A protein surface that mixes exposed hydrophobic side chains with lysines and aspartates poses two problems at once: a binder has to cover the greasy groups, and it has to compensate any charge it takes out of water. The target here, a polyhydroxyalkanoic acid system protein from Bradymonadaceae, presents such a surface to an antibody Fv.

Target sequence: MADITIRRAHGMDHAEAKDKVHQIVDDLDYVDTAKWNGDGTKADIKGKGFKGDVAVTDTELVVNINLKLFAKPLKGKIEDQINKRMDSYFA

Starting Fv: VH: EVQLVESGGGLVQPGRSLRLSCTTSGFTLSKYWISWFRQAPGKGLEWVGFIMNILAVGTAEYAAFVKGRFTISRDDSRSIAYLQMTSLKPEDTAVYYCSRDDDHGIGFAYWGQGTLVTVSS VL: DILMTQTPLSLSVTPGQPASISCKSSQSLLDSDGDILLYWYLQKPGQSPQLLIYEASNRFSGVPERFSGSGSGTDFTLKIRRVEAEDVGVYYCMQSYGVTRTFGQGTKVEIK

A model of the two together, with the target as the first chain:
Amino acid sequence: MADITIRRAHGMDHAEAKDKVHQIVDDLDYVDTAKWNGDGTKADIKGKGFKGDVAVTDTELVVNINLKLFAKPLKGKIEDQINKRMDSYFA
Amino acid sequence: EVQLVESGGGLVQPGRSLRLSCTTSGFTLSKYWISWFRQAPGKGLEWVGFIMNILAVGTAEYAAFVKGRFTISRDDSRSIAYLQMTSLKPEDTAVYYCSRDDDHGIGFAYWGQGTLVTVSS
Amino acid sequence: DILMTQTPLSLSVTPGQPASISCKSSQSLLDSDGDILLYWYLQKPGQSPQLLIYEASNRFSGVPERFSGSGSGTDFTLKIRRVEAEDVGVYYCMQSYGVTRTFGQGTKVEIK
Repeated sequence: MADITIRRAHGMDHAEAKDKVHQIVDDLDYVDTAKWNGDGTKADIKGKGFKGDVAVTDTELVVNINLKLFAKPLKGKIEDQINKRMDSYFA
Repeated sequence: EVQLVESGGGLVQPGRSLRLSCTTSGFTLSKYWISWFRQAPGKGLEWVGFIMNILAVGTAEYAAFVKGRFTISRDDSRSIAYLQMTSLKPEDTAVYYCSRDDDHGIGFAYWGQGTLVTVSS
Repeated sequence: DILMTQTPLSLSVTPGQPASISCKSSQSLLDSDGDILLYWYLQKPGQSPQLLIYEASNRFSGVPERFSGSGSGTDFTLKIRRVEAEDVGVYYCMQSYGVTRTFGQGTKVEIK
């Protein structure tokens, strides 16, 4: 069960949403690694203090983040920052 | 080459303030967390605190013995992290180190040489 | 804070003989991902700390094979199979499981 789960309707066609999500993951400074699946619709991501996954479906973007214990007290702040960045990209 | 260089140490009187700098090079500071450590003469290592990268809006955490007196900050555009120390006590006398929190799981692999802070009348 | 207790606090070792250092934590260092957040450092005289072992048992790049780490839960051991003169210094265990990091008291290793 993930510490943070964010679901965001994207309102795009699937190909457009997929391209946008790849751009977002590539642009995030705090993601150290991203490993995309064969069709590019899901990535396992890792960074300092977290790991998670990003998936794009026909209708929505789904982000799941698990935090290391030392970062769990900051869950709310981290969730807010992720939402802010997603708002910037899907505004 | 990853480098961290501490500076700003010196002799200060009890109750005064001092700011230490951790100047970094050979990596992109904004991608990493930075920890400060200290070691009193003849004593063991102690963790002072860390500051997260941009994801956590510069959030820092501290060891209980310095909470409320020390503040960690960062200026990623200049590749510098800071340790602001206030209300200094003789027991804060130590060599202060900064270290980069490295790759997932590997911990603190890169350390500076340290800067000595002596708190004495 | 998680307390880290090292034993012994001092070792005097004849070159070529083994050394073993124990580290006990006040709670388990095993996280939900199966990672053991226990680290070993060596501080040689006059130097900054250097990483030896990460996540209880993994040697950091460049660390000689004579060093090995083991343990799980709350009990951890660093072993030096054959101590060399360059191994003198103070050894520390550290936990990175909690919000705060804590070190053991240190074990001074010297050649006799």

All structures and changes in binding come from computational prediction, not from the lab. Residues are numbered sequentially along each chain, not by an antibody scheme, and the binder's are labelled heavy or light. Each variant is compared with the parent sequence, the best design so far. The starting Fv has no reliably modelled position on the target.

## Variant 1

As for heavy L55M/light S96G, the Fv ends up with about the same predicted binding as before. A branched CDR-H2 side chain becomes a more flexible one, and CDR-L3 loses a hydroxyl. Neither design docks convincingly, so there are no contacts to compare, and the parent sequence stays.

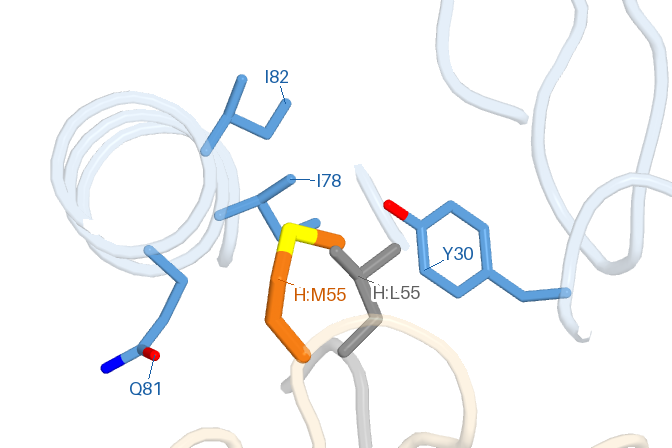
Heavy L55M is shown with target Y30, I78, Q81 and I82, with the old side chain gray, the new one orange and target residues blue. The close-ups each come from a single predicted structure, whose polar contacts are dashed; the description keeps to bonds found in a majority of the models.

## Variant 2

Consider heavy D103N/light G98K: relative to the parent sequence, predicted affinity is lowered. Removing an acid from CDR-H3 and adding a lysine to CDR-L3 makes the loops more positive. That might suit a lysine-rich site poorly, but no dependable model supports the idea. Neither change is kept.

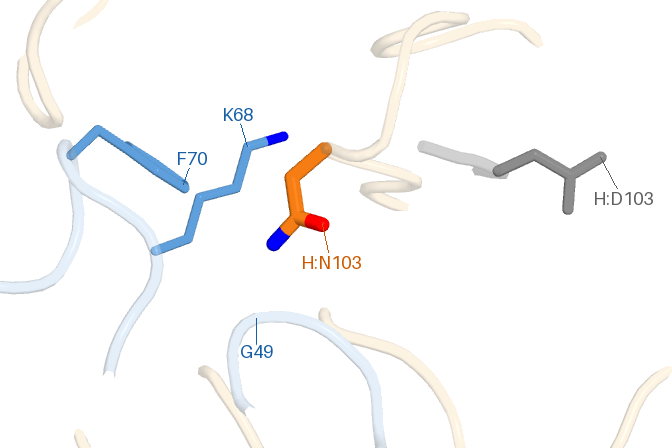
Heavy D103N is shown with target G49, K68 and F70, the old binder laid onto the new pose.

## Variant 3

The heavy L55M/light A56G/light Y97L variant is modelled to hold the target about as tightly as the parent sequence does. This time a defined complex emerges. Heavy M55 lies against target Y30, F50 and I82, light L97 meets target L69, and light G56 in CDR-L2 makes no lasting contact. These plausible hydrophobic pairings bring no clear gain, and the changes are dropped.

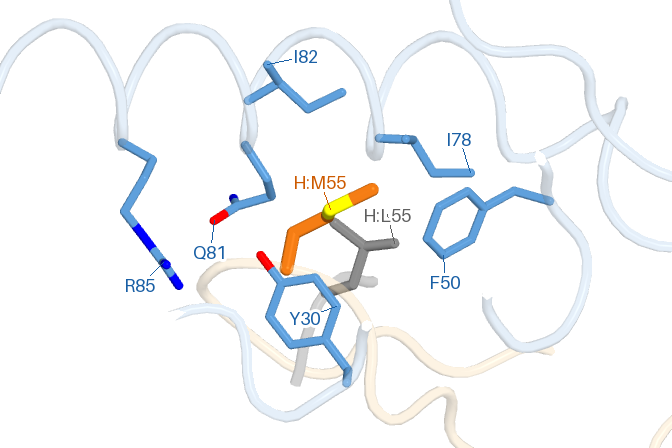
Heavy L55M is shown with target Y30, F50, I78, Q81, I82 and R85.

## Variant 4

In the computed assessment, heavy W33D/heavy L55M/light G98T hurts binding. CDR-H1 trades a large aromatic ring for a small acid, and a CDR-L3 glycine gains a branched side chain. The placement is too uncertain to explain the loss, and the starting Fv remains the parent sequence.

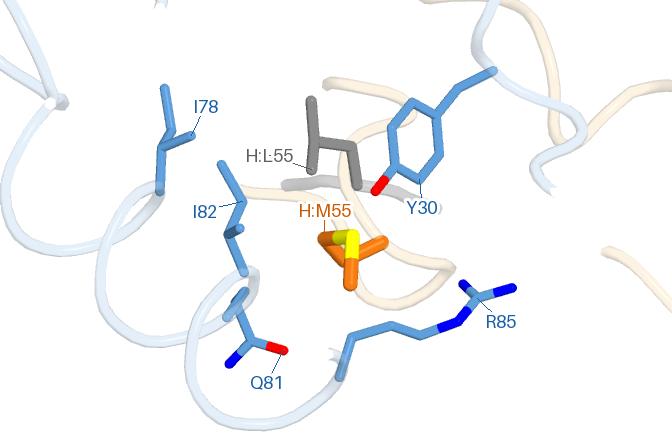
Heavy L55M is shown with target Y30, I78, Q81, I82 and R85.

## Variant 5

What heavy D103Q/light S96K does to predicted binding is weaken it. As in variant 2, CDR-H3 loses an acid while CDR-L3 gains a lysine. The repeat hints that added positive charge is unwelcome, though again there are no trustworthy contacts to confirm it. Both changes are discarded.

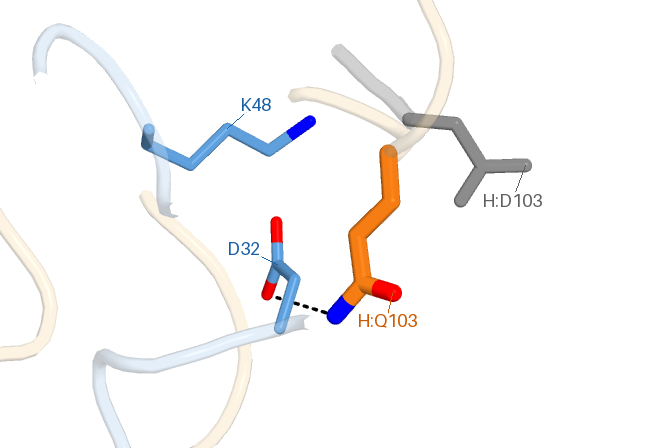
Heavy D103Q is shown with target D32 and K48.

## Variant 6

If heavy L55M/light L37F goes ahead, the parent sequence is predicted to be outperformed. The Fv settles into a defined position, with light F37 in CDR-L1 against target F70, while heavy M55 finds no consistent partner. Pairing two aromatic rings is a plausible source of the gain, since earlier variants carrying heavy L55M show none, but light L37F is not tested alone. Both changes carry forward.

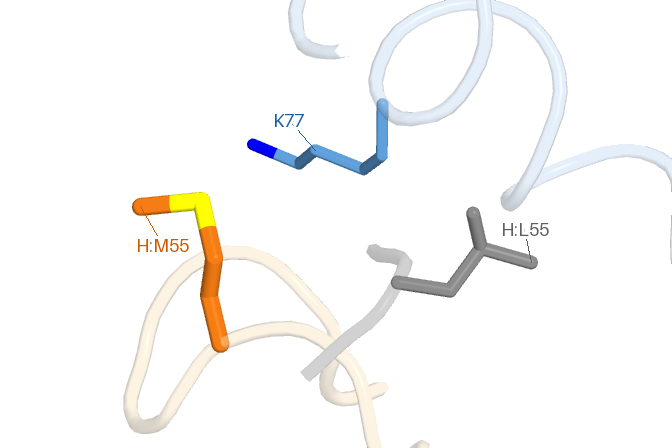
Heavy L55M is shown with target K77, the old binder laid onto the new pose.

## Variant 7

With heavy W33D/heavy I54V/heavy A56G, the Fv ends up binding better in the prediction. Heavy W33 rests on target K48 and F70, whereas heavy D33 forms a salt bridge with that lysine. In CDR-H2, position 54 leaves target Y30 for target G49, A71, L74 and I78, and the previously unengaged position 56 grazes target Y30 and Q81.

The whole Fv shifts. Heavy D101 and D102 release target K48, and heavy N53 gains a backbone hydrogen bond to it. Heavy M52 reaches target F70, and heavy M55 reaches target Y30. Smaller side chains may let CDR-H2 sit closer to the target's helical face. All three changes are kept, including heavy W33D from the weaker variant 4, so a losing combination need not condemn each member.

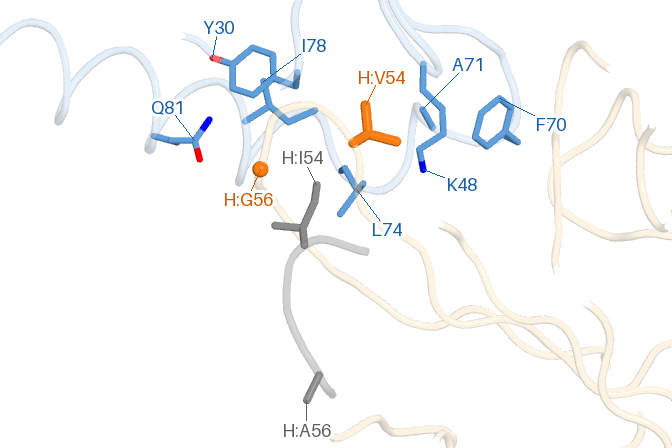
Heavy I54V/heavy A56G is shown with target Y30, K48, F70, A71, L74, I78 and Q81, the old binder laid onto the new pose.

## Variant 8

Consider heavy F50P/heavy V54L/light D33I: computed affinity falls far below that of the parent sequence. In the parent, light D33 forms salt bridges with target K51 and K68, heavy V54 fits against mostly hydrophobic residues, and heavy F50 brushes target F70. The variant no longer docks reliably and is dropped. Lost charge pairing, crowding by leucine or backbone distortion by proline could each contribute.

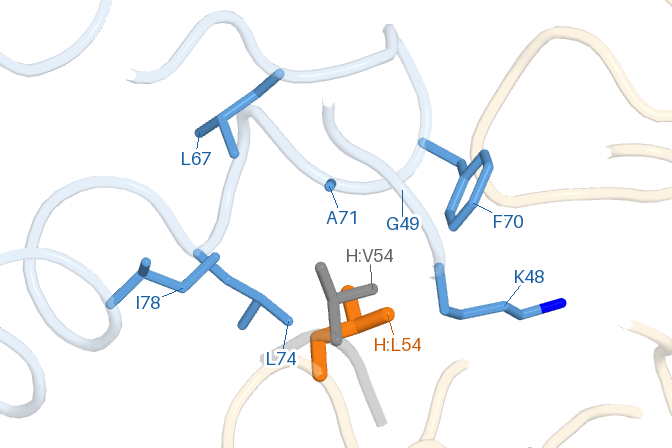
Heavy V54L is shown with target K48, G49, L67, F70, A71, L74 and I78.

## Variant 9

The complex with the heavy G56Y/light D35K/light G98P variant is predicted to be much weaker than the parent's. Light D35, which pairs with target K68, takes on a charge likely to repel it. Heavy G56, near target Y30 and Q81, becomes bulky, and light G98, near target L69 and F70, becomes rigid. With no credible docking left, these effects cannot be separated, and none of the changes is kept.

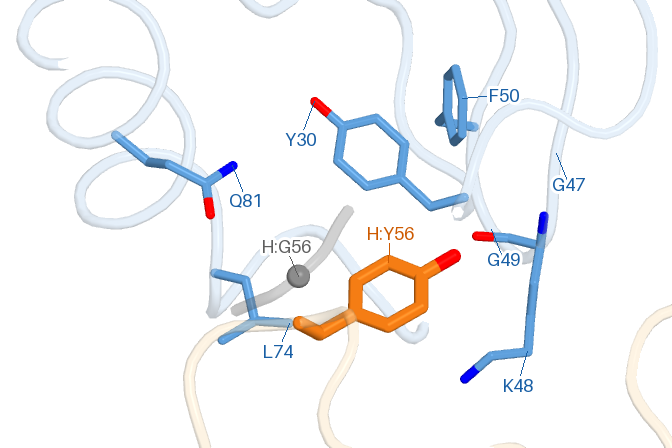
Heavy G56Y is shown with target residues including Y30, K48, F50, L74 and Q81, the variant laid onto the earlier pose.

## Variant 10

When modelled, heavy N53V/heavy G58S/heavy D101N helps binding greatly. Heavy V53 retains the backbone hydrogen bond to target K48, so that bond does not need asparagine. The other two positions start without stable contacts: heavy S58 now makes a backbone hydrogen bond to target K77, and heavy N101 in CDR-H3 just reaches target K48.

Elsewhere, heavy K31 gains a salt bridge with target D29, heavy V57 meets target L74, and light F37 rests on target F70 again. Heavy V54 loses target I78, and heavy D103 loses target F70. Valine and serine may steady CDR-H2 by restricting its backbone, though no single change can be credited. This becomes the parent sequence.

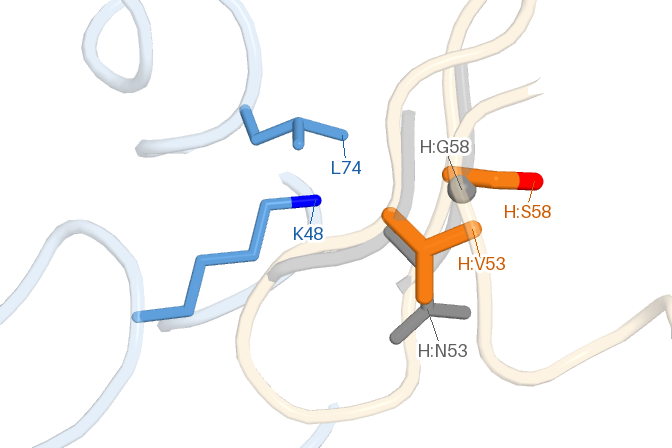
Heavy N53V/heavy G58S is shown with target K48 and L74.

## Variant 11

What heavy S58T/light L30V/light F60A does to expected binding is leave it about as is. Heavy T58 preserves the backbone hydrogen bond to target K77, and neither light position engages the target before or after, which fits the neutral result. Heavy I106 picks up target K48 and F70, while heavy V54 loses target G49. The parent sequence stands.

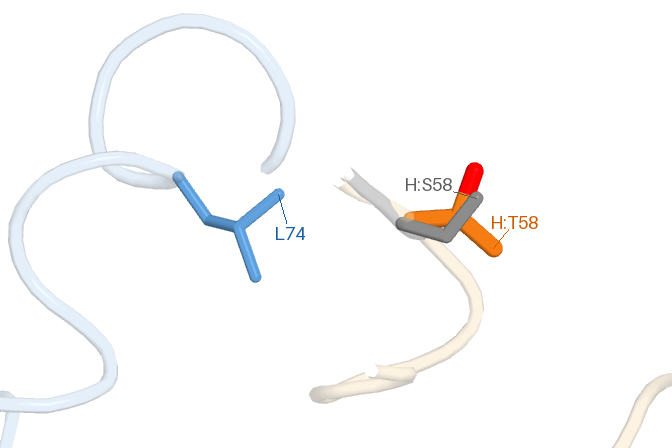
Heavy S58T is shown with target L74.

## Variant 12

If heavy D33P/heavy M52S/heavy G56S goes ahead, the parent sequence remains by far the better predicted binder. Heavy P33 touches target K48 but cannot pair with its charge. Heavy S52 only skims target F70, where methionine covers both target F70 and A71.

Heavy S56 lies more fully against target Y30, and heavy V54 and M55 add hydrophobic contacts. However, the salt bridge to target D29 and the hydrogen bonds to target K48 and K77 disappear. Extra packing apparently does not replace these polar links, and the variant is dropped.

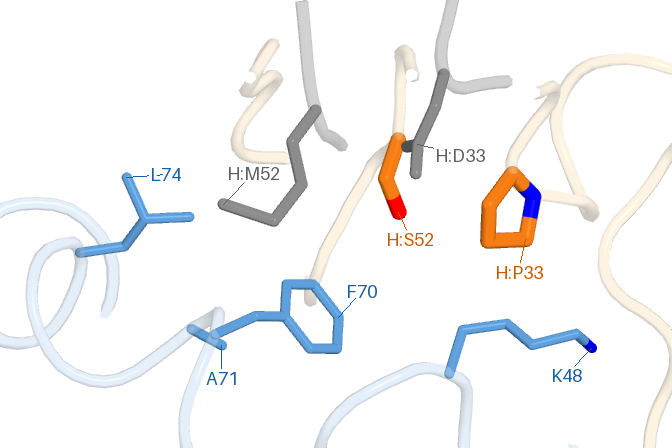
Heavy M52S/heavy D33P is shown with target K48, F70, A71 and L74.

## Variant 13

As for heavy S58T/light L30T/light G98T, the Fv ends up binding worse in the model. Light T98 presses on target L69, which glycine only grazes, and light position 30 stays unengaged. Heavy T58 loses the hydrogen bond to target K77, and heavy V54 leaves target G49. Since heavy T58 keeps that bond in variant 11, the light changes may be nudging the Fv out of register. None carries forward.

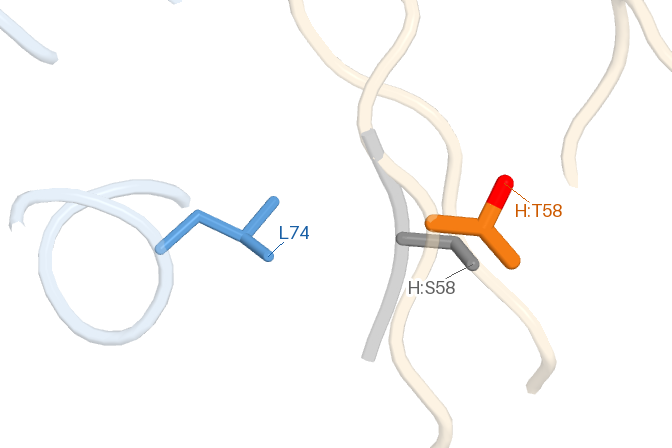
Heavy S58T is shown with target L74.

## Variant 14

Consider heavy V53K/light Y97D/light G98F: predicted affinity is sharply lowered. Light D97 gives up the tyrosine's contact with target L69. Light F98 lies against target K68 and F70, possibly intruding on light D35, whose salt bridge to that lysine is lost. Heavy K53 puts a like charge near target K48 and loses the backbone hydrogen bond. The links to target D29 and K77 also go, and the parent sequence stays.

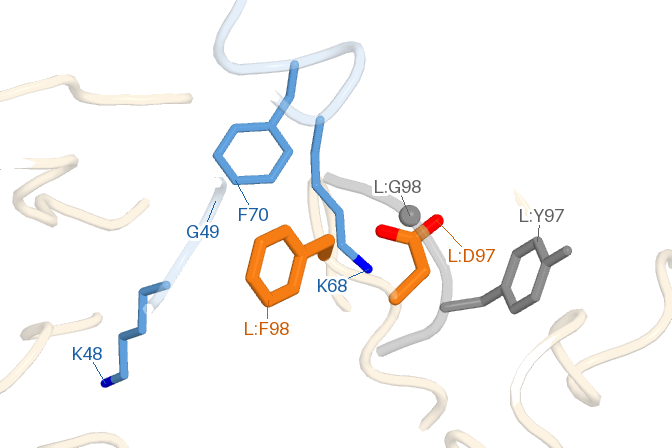
Light G98F/light Y97D is shown with target K48, G49, K68 and F70, the old binder laid onto the new pose.

## Variant 15

The complex with the heavy D33E/light R101W variant is computed to be far less tight than the parent's. Heavy E33 keeps the charge yet loses the salt bridge to target K48, and light W101 in CDR-L3 loses the arginine's glancing contact with target F70. Heavy F50 and V54 gain packing, but the polar links to target D29, K48 and K77 vanish. Glutamate may be too long, or tryptophan may disturb the neighbouring loops. Neither is kept.

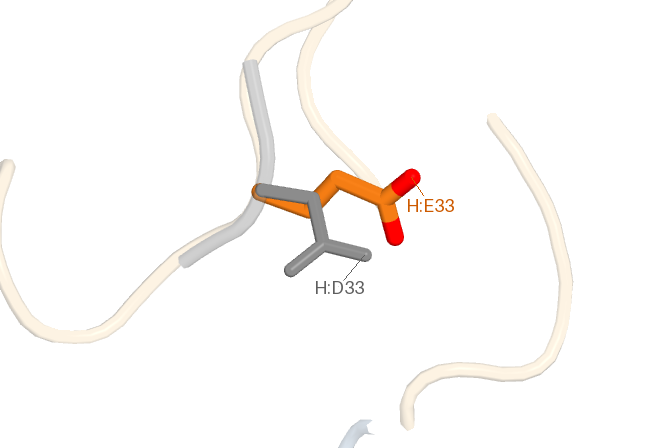
Heavy D33E is shown with the old binder laid onto the new pose and no target residue close enough to draw.

## Variant 16

On evaluation, heavy V57Y/light F37T/light Y97I hurts predicted binding badly. Heavy V57 nestles among target L74, K77, I78 and Q81, whereas tyrosine keeps only target L74 and K77, suggesting that the ring fits this helical surface poorly. Light T37 loses target F70, and light I97 only brushes target L69 and F70. The hydrogen bond from heavy S58 to target K77 also goes. The changes are discarded.

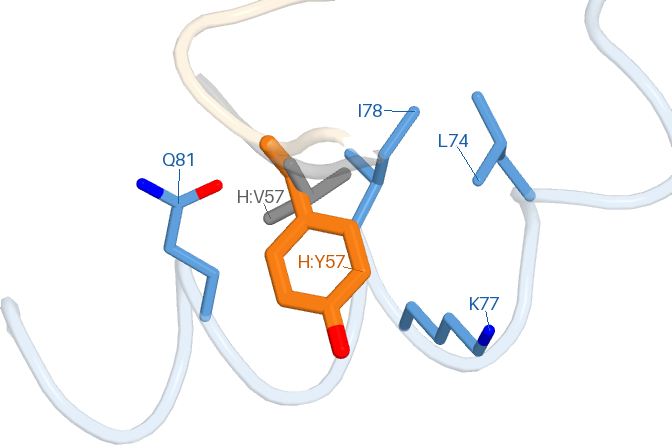
Heavy V57Y is shown with target L74, K77, I78 and Q81.

## What the target wants

The best design is variant 10, predicted to bind far better than the start and modelled with a confident interface. It carries heavy W33D/N53V/I54V/L55M/A56G/G58S/D101N and light L37F.

Final Fv: VH: EVQLVESGGGLVQPGRSLRLSCTTSGFTLSKYDISWFRQAPGKGLEWVGFIMVVMGVSTAEYAAFVKGRFTISRDDSRSIAYLQMTSLKPEDTAVYYCSRNDDHGIGFAYWGQGTLVTVSS VL: DILMTQTPLSLSVTPGQPASISCKSSQSLLDSDGDIFLYWYLQKPGQSPQLLIYEASNRFSGVPERFSGSGSGTDFTLKIRRVEAEDVGVYYCMQSYGVTRTFGQGTKVEIK

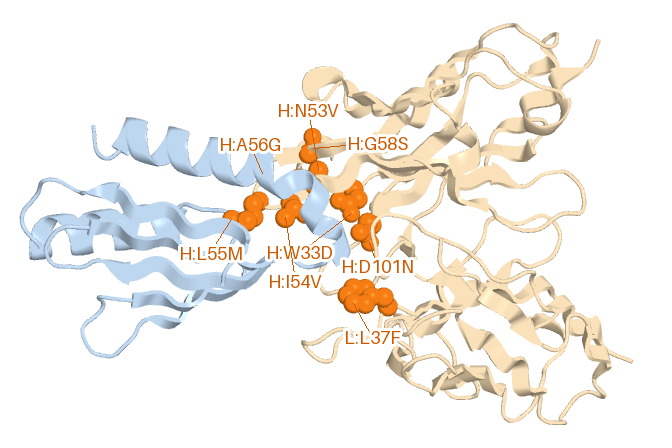
The final complex is shown with the target pale blue, the binder pale orange and side chains that differ from the start as orange spheres.

The predictions favor a largely hydrophobic CDR-H2. Flexible heavy M52 covers target F70 and A71, and heavy M55 reaches target Y30, F50, I65 and I78. Compact heavy V54, V57 and T59 gather around target L74. From the light chain, aromatic F37 and Y97 meet target F70 and L69 respectively, and light V99 covers target F70 and P73.

Around that core they favor well-placed polar partners: a short acid at heavy 33 for target K48, a base at heavy 31 for target D29, and acids at light 31, 33 and 35 for target K68, with light D33 also serving target K51. Heavy V53 and S58 add backbone hydrogen bonds to target K48 and K77.

The predictions disfavor removing those acids, enlarging heavy 54, 56 or 57, replacing the glycine at light 98, and giving up the light chain's contacting aromatics. These cautions are inferred from combined changes, so none is established singly. The recurring lesson is that added hydrophobic contact does not rescue predicted binding once the salt bridges and backbone hydrogen bonds are lost.